# Editing a nanobody against a putative regulator from Donghicola

The site on this putative regulator from Donghicola poses a mixed chemical problem. It is a largely hydrophobic helical surface bordered by charged residues, so a binder must cover the greasy part while accommodating groups that are costly to pull out of water.

Target sequence: MARLLLCDDDPMYSLALSALLGDWGHSVKTTETAQEALDHLASHTVDLAILDVVMPGGGGVSLLHQIKDLYPNLPTIVCTGRDFLFETPLMEIGMEKADEKIKKTIDPADLLAVINRLLKQAKKVG

Starting nanobody: QVQLVESGGGLVQTGDSLRLSCAASGRTFRMYLMGWFRQAPGKERELVAAIFSTGSVTYYADFAKGRFTISRDNAKNMLYLRMSSLKPEDTAVYYCAAGNILDYWIKPEEYDYWGQGTQVTVSS

Predicted starting complex, target first:
Amino acid sequence: MARLLLCDDDPMYSLALSALLGDWGHSVKTTETAQEALDHLASHTVDLAILDVVMPGGGGVSLLHQIKDLYPNLPTIVCTGRDFLFETPLMEIGMEKADEKIKKTIDPADLLAVINRLLKQAKKVG
Amino acid sequence: QVQLVESGGGLVQTGDSLRLSCAASGRTFRMYLMGWFRQAPGKERELVAAIFSTGSVTYYADFAKGRFTISRDNAKNMLYLRMSSLKPEDTAVYYCAAGNILDYWIKPEEYDYWGQGTQVTVSS
Repeated sequence: MARLLLCDDDPMYSLALSALLGDWGHSVKTTETAQEALDHLASHTVDLAILDVVMPGGGGVSLLHQIKDLYPNLPTIVCTGRDFLFETPLMEIGMEKADEKIKKTIDPADLLAVINRLLKQAKKVG
Repeated sequence: QVQLVESGGGLVQTGDSLRLSCAASGRTFRMYLMGWFRQAPGKERELVAAIFSTGSVTYYADFAKGRFTISRDNAKNMLYLRMSSLKPEDTAVYYCAAGNILDYWIKPEEYDYWGQGTQVTVSS
């Protein structure tokens, strides 16, 4: 059981991901903007965050950096849609602080394995 | 590996109810996402309803909300669509589909397994 934060403005992806993670026994808070995510982190314990690269009100890269500044030990995954490319030097540098980078088309079993690995690693540090 | 077979279609009258069934066969059924799609003549295949994993989370297209109910029985490897208050506009071939996807799941091309379809015809 872990307390997960999802920040993504795509309601269809958020529904599917929340359903998957809930079936695996996790508690999932979904937010649609960077500010909503930061507000939640300020008042609730979160064990892992999943951030979309593109969101209204601020980019996922900016949110990633704010999270790592404020919560340096919080495992953070960044995700992108199918057609997004990580290949520009600016985007690679911007996402460098993430603990894992995935595409939203990732197989659900592989995503759960990433989450479990990051949660296990965080327990060893914390 | 997975075969999907729909049944329960037929000719009904406006206002009637109908229950479609989809039997999944093959290995242990562990598809994270199942859905019903429909295709009317001359139209593209469109999502009717989707159901995730254990069946507690569902999604419905706007035209289906309040009239249709999707459900699954993982012990029997069955997917169901109960349709009520049927209209002539619901006339279509209805397809059962399954996949292990999280994104773009409203799009039919993302699903790995499909049934052959069952015709539903609603007369006025």

Residues are numbered sequentially along each chain, not by an antibody scheme. Every structure and binding outcome here is a computational prediction, not a measurement.

At the start, the binder's CDR2 lies along target M12, L15, A19 and D23, while CDR1 meets target L20 and P108. CDR3 covers the same helix and reaches loop residues R82 and K104 of the target. Each mutant is built from, and compared with, the best design so far, called the working design.

## M31I, Y59W and D103Y

Binder M31 in CDR1 has no steady contact, and Y59 in CDR2 rests on target M12 and L15. D103 in CDR3 touches target Y13 and K104, close to the target's acidic D10.

The mutant is predicted to bind better and becomes the working design. I31 stays off the target, W59 keeps the same partners, and Y103 lies against target Y13, G81 and K104. Replacing a repelled carboxylate with an aromatic ring plausibly helps, though no edit is tested alone.

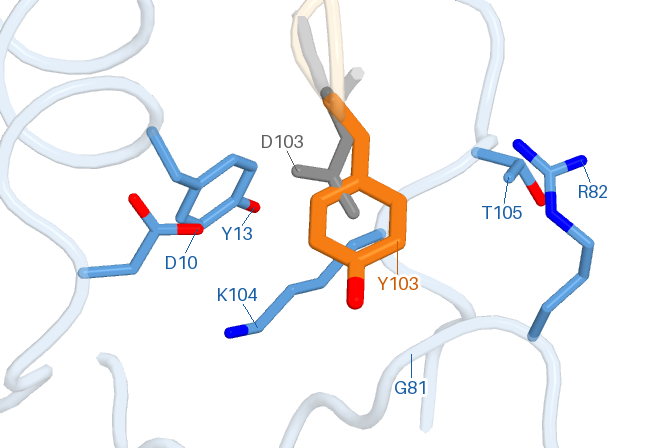
D103Y beside target D10, Y13, G81 and K104, with the old side chain gray, the new one orange and target residues blue. Only one of the repeated predictions is pictured each time, with dashes for its possible hydrogen bonds; only those that persist from model to model count as bonds in the text.

## F52Y, L102D and E110D

F52 in CDR2 covers target L15, A16 and A19. In CDR3, L102 nestles among target Y13, A16, L17, L20 and P108, and E110 forms a salt bridge with target R82.

The modelled interaction gets much weaker, and no reliable pose emerges. L102D is the likeliest culprit, since burying a carboxylate among hydrophobic groups strips away its water without compensation.

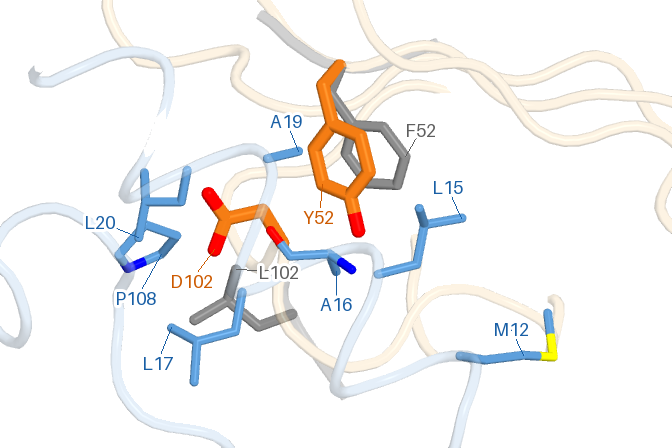
L102D and F52Y laid onto the earlier pose, near target L15, A16, L17, A19 and L20.

## Y32A and S56Y

Y32 in CDR1 hydrogen-bonds to the backbone of target A16 and L20 and leans on target L20 and P108. S56 in CDR2 only grazes target D23.

This mutant comes out behind in the prediction. Neither new residue holds a steady contact, and the loss of both ring and hydroxyl at position 32 probably explains the decline.

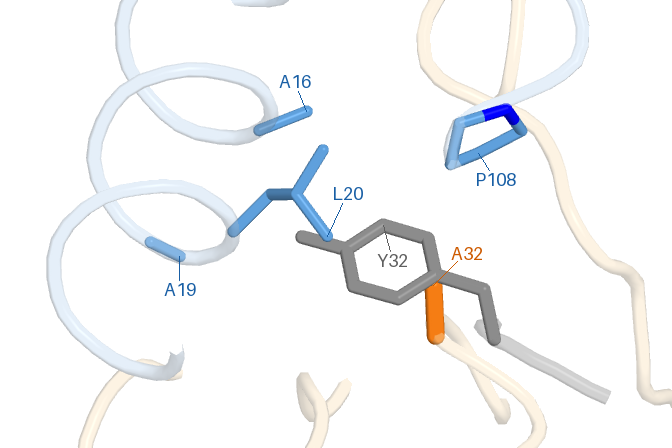
Y32A beside target A16, L20 and P108.

## G55R and I106T

G55 in CDR2 has no lasting contact, while I106 in CDR3 sits against target M12.

Predicted binding is essentially unchanged, so the edits are not kept. R55 finds no partner, T106 only brushes target M12, and binder N100 gains a hydrogen bond to target D107. The isoleucine's contact may be minor, or the new bond may offset its loss.

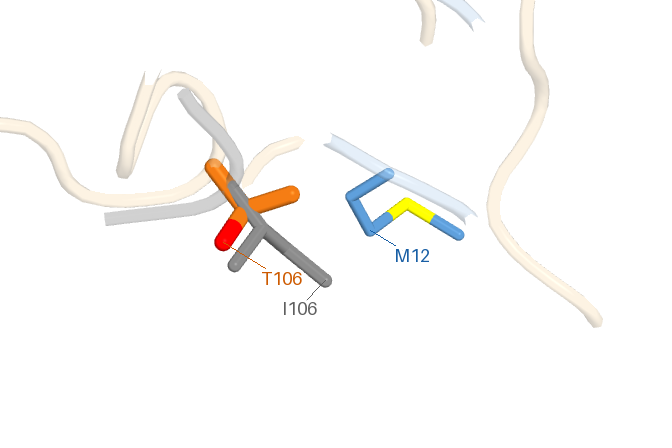
I106T beside target M12.

## Y32K, S53K and N100M

Y32 bonds to the target helix, S53 in CDR2 hydrogen-bonds to target D23, and N100 in CDR3 skims target D107 and P108.

The mutant is predicted to bind far worse and cannot be placed with confidence. Lysine near an aspartate looks attractive, but it is probably too long for the serine's place, and at position 32 it cannot reproduce a flat ring.

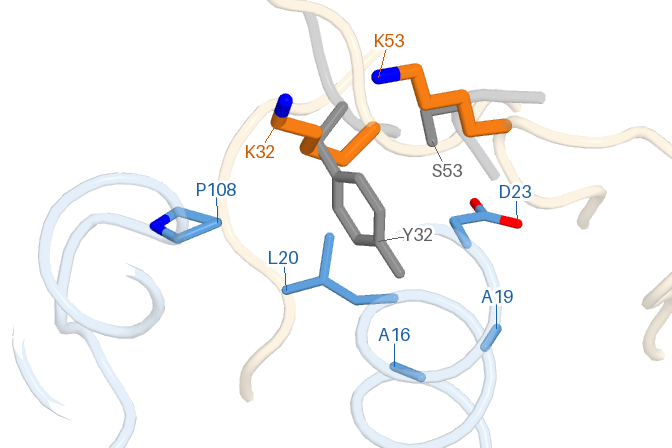
Y32K and S53K near target A16, L20, D23 and P108.

## Y103R and E110K

Binder Y103 lies on target Y13, G81 and K104, while E110 pairs with target R82.

The prediction puts this mutant far behind, without a dependable pose. Both edits bring positive charge toward target R82 and K104, so repulsion and a broken salt bridge are likely causes.

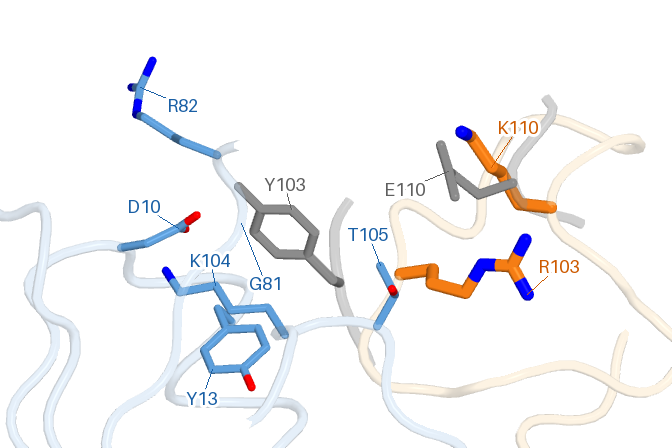
Y103R and E110K near target Y13, R82 and K104.

## T54G, S56E and W105G

T54 in CDR2 hydrogen-bonds to target D23, which S56 lightly touches. W105 in CDR3 covers target M12, L15 and A16 and bonds to the backbone of that methionine.

Modelled binding weakens sharply, and the pose becomes uncertain. Removing the indole probably leaves a large hydrophobic gap, and E56 may also repel target D23.

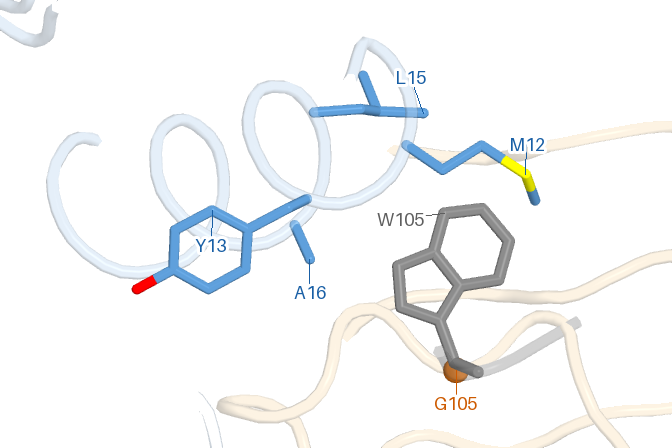
W105G laid onto the earlier pose, beside target M12, L15 and A16.

## N100R and Y103E

Binder N100 sits at the fringe of target D107 and P108, and Y103 contacts target Y13, G81 and K104.

The pair is predicted to bind worse. E103 bonds to the backbone of target R82 and still touches target K104. Binder R30 gains a salt bridge to target D107, but Y32 loses its hydrogen bonds. The new polar contacts apparently fail to repay those bonds and the lost aromatic packing.

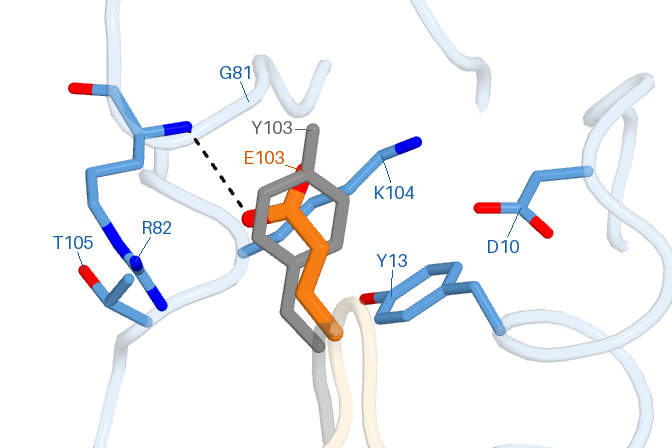
Y103E among target D10, Y13, R82 and K104.

## F52L and I101G

F52 spans target L15, A16 and A19, whereas I101 in CDR3 just reaches target P108.

This mutant falls far behind in the prediction. L52 makes only glancing contact with the helix, G101 still grazes target P108, and binder Y32 and S53 lose their hydrogen bonds. A smaller side chain at 52, a looser CDR3, or both may unseat the neighbouring residues.

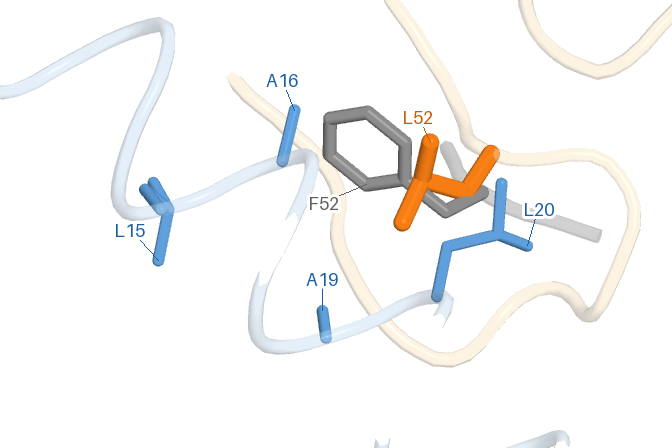
F52L beside target L15, A16, A19 and L20.

## S53R, S56A and I101W

S53 bonds to target D23, while S56 and I101 have marginal contacts with target D23 and P108, respectively.

The computed interaction gets much weaker. R53 hardly reaches the aspartate, A56 has no steady partner, and W101 settles on target T105. Binder Y32 loses its hydrogen bonds and its packing on target L20, suggesting that the added bulk displaces the binder.

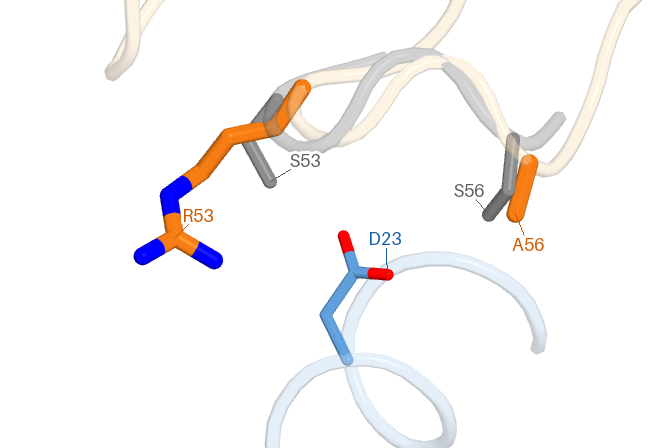
S53R and S56A beside target D23.

## Y32R, T54Q and W59M

Y32 engages target A16, L20 and P108, T54 bonds to target D23, and W59 covers target M12 and L15.

Predicted binding is far worse, with no trustworthy pose. Trading two rigid rings for flexible chains probably costs packing at both ends of the helix.

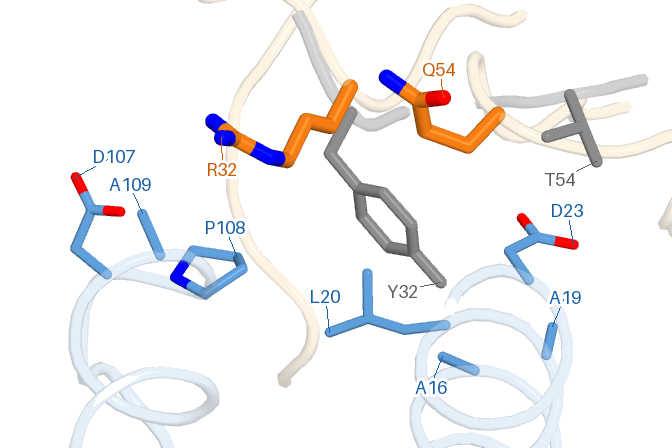
Y32R and T54Q near target A16, L20, D23 and P108.

## Y32A, S56W and V57N

Y32 holds the target helix backbone, S56 skims target D23, and V57 in CDR2 rests on target L15 and A19.

The modelled interaction gets weaker. A32 and W56 make no steady contact, and N57 keeps only target A19. As in the earlier Y32A mutant, a ring at 56 does not appear to compensate for the missing tyrosine.

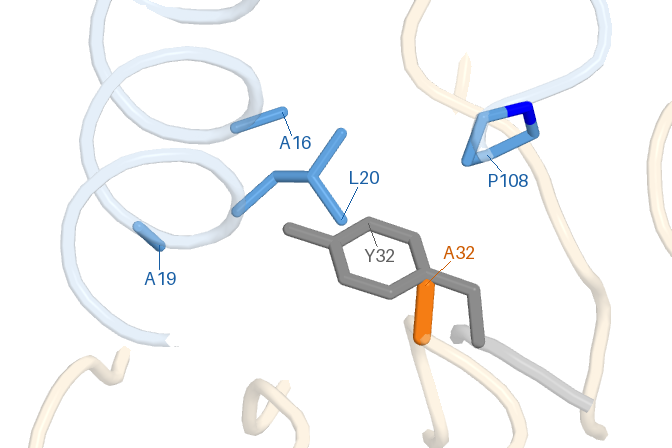
Y32A near target A16, A19, L20 and P108.

## S53R, W59L and W105P

S53 bonds to target D23, and binder W59 and W105 share target M12 and L15.

The mutant is expected to bind much worse, and its placement is unresolved. Proline lacks the indole's surface and hydrogen-bond donor and may distort CDR3, though either other edit could contribute.

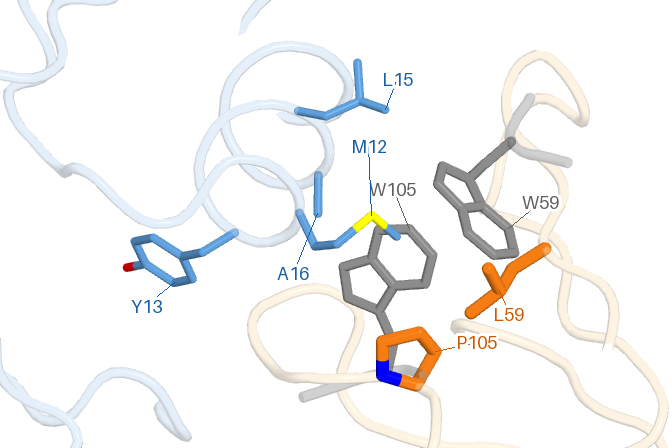
W105P and W59L beside target M12, L15 and A16.

## S53V, W59M and Y103Q

These edits replace the hydroxyl bonded to target D23, the indole on target M12 and L15, and the ring against target Y13, G81 and K104.

The result trails far behind in the prediction and has no convincing pose. Valine's side chain cannot hydrogen-bond, and two aromatic surfaces disappear, so several losses may add up.

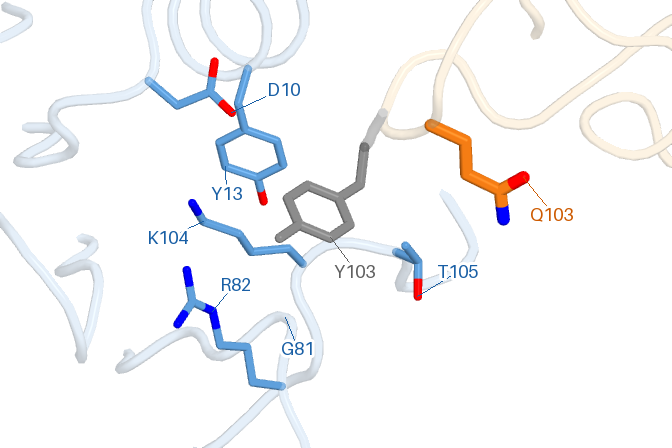
Y103Q among target Y13, G81 and K104.

## T54A and Y104D

T54 touches and hydrogen-bonds to target D23. Binder Y104 in CDR3 only brushes target R82 in the working design.

This mutant comes out ahead in the prediction, and both edits are carried forward. D104 forms a salt bridge with target R82, while A54 still touches target D23 and bonds to it through its backbone. The new charge pair is the likely gain, although the edits are not separated.

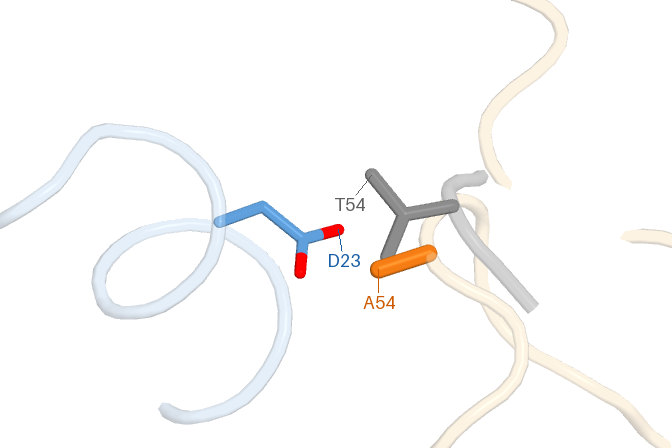
T54A beside target D23.

## G55R and N100R

G55 has no steady partner, and N100 lightly touches target D107 and P108.

Against the new working design, this mutant is predicted to bind worse. R55 stays free and R100 grazes target P108. Binder R30 pairs with target D107, but Y32 loses its hydrogen bonds and L102 leaves target Y13. Since G55R appears in an earlier neutral mutant, suspicion falls on N100R.

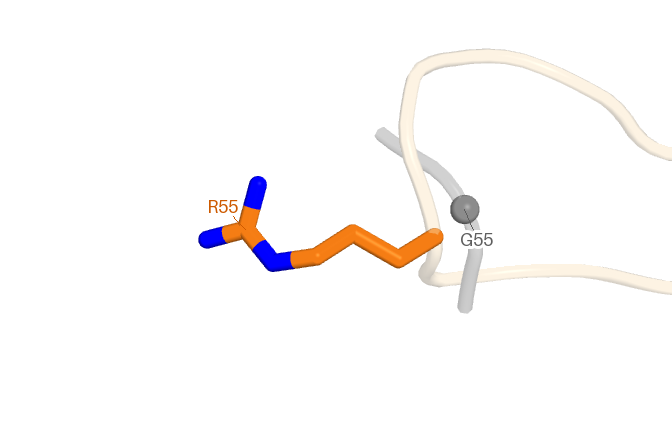
G55R, with no target residue close enough to draw.

## V57I, W59Y and I106T

V57 contacts target L15 and A19, W59 covers target M12 and L15, and binder I106 also meets that methionine.

The modelled interaction weakens greatly, leaving no reliable pose. The earlier contacts do not readily explain so large a drop from modest edits, though thinning the cover on target M12 from two sides may matter.

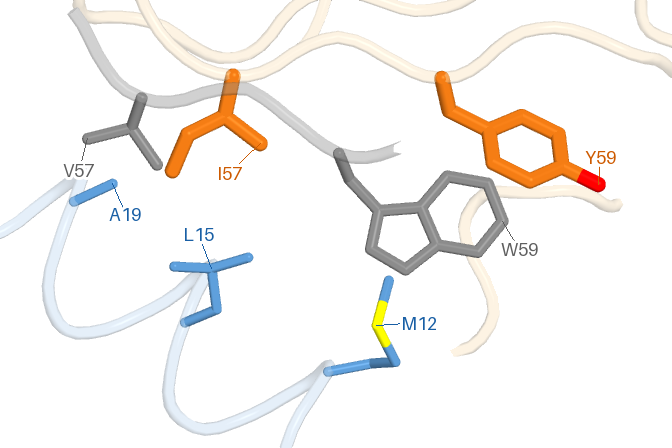
V57I and W59Y beside target M12, L15 and A19.

## S53T, G55R and N100R

S53 bonds to target D23, G55 is unengaged, and N100 borders target D107 and P108.

The mutant comes out behind in the prediction. T53 loses the aspartate despite keeping a hydroxyl, and the other contacts shift as they do with G55R and N100R alone. Y32 loses its hydrogen bonds in every N100R mutant, which suggests that this arginine disturbs the binder's seating.

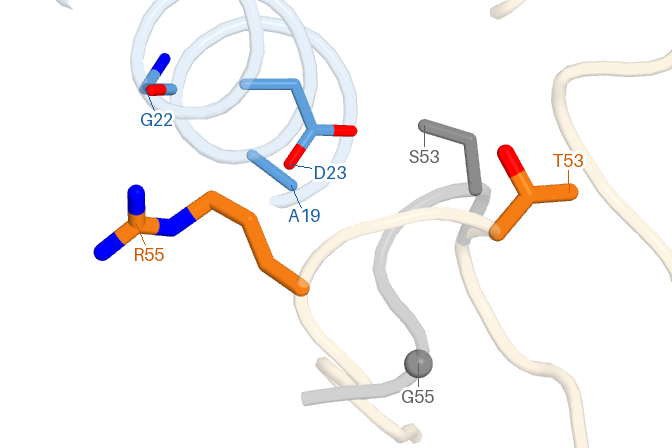
S53T and G55R near target A19, G22 and D23.

## The final design: M31I, T54A, Y59W, D103Y and Y104D

The best design carries these five edits. It is predicted to bind far better than the start, and its modelled interface is moderately confident.

Final sequence: QVQLVESGGGLVQTGDSLRLSCAASGRTFRIYLMGWFRQAPGKERELVAAIFSAGSVTWYADFAKGRFTISRDNAKNMLYLRMSSLKPEDTAVYYCAAGNILYDWIKPEEYDYWGQGTQVTVSS

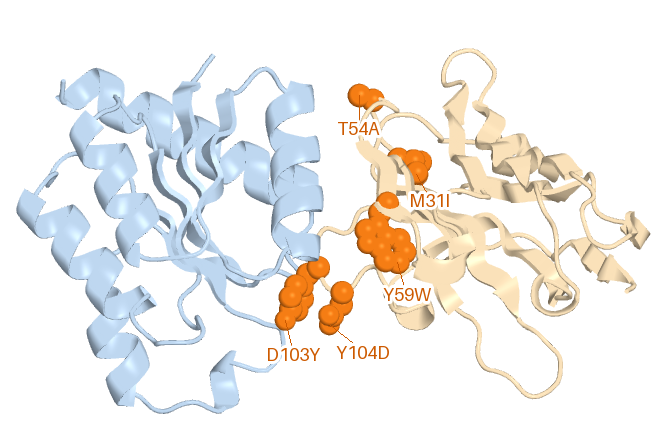
The final complex, with the target pale blue, the binder pale orange and side chains that differ from the start as orange spheres.

## What this target wants from a binder

The predictions favor broad hydrophobic cover of the target helix from M12 to L20. The binder supplies it with aromatic F52, W59 and W105 and aliphatic V57 and L102, while Y32 combines a ring with hydrogen bonds to the target backbone.

At the edges, they favor small residues beside target D23: serine at binder position 53, with alanine sufficient at 54. They also favor an uncharged aromatic at binder position 103, against target Y13, and acids at binder positions 104 and 110, facing target R82.

Because every mutant combines edits, lessons about single positions remain inferences. The predictions argue against charge at binder positions 102 and 103, lysine at 110, long basic chains at 53, arginine at 100, and removal of the rings that cover the helix.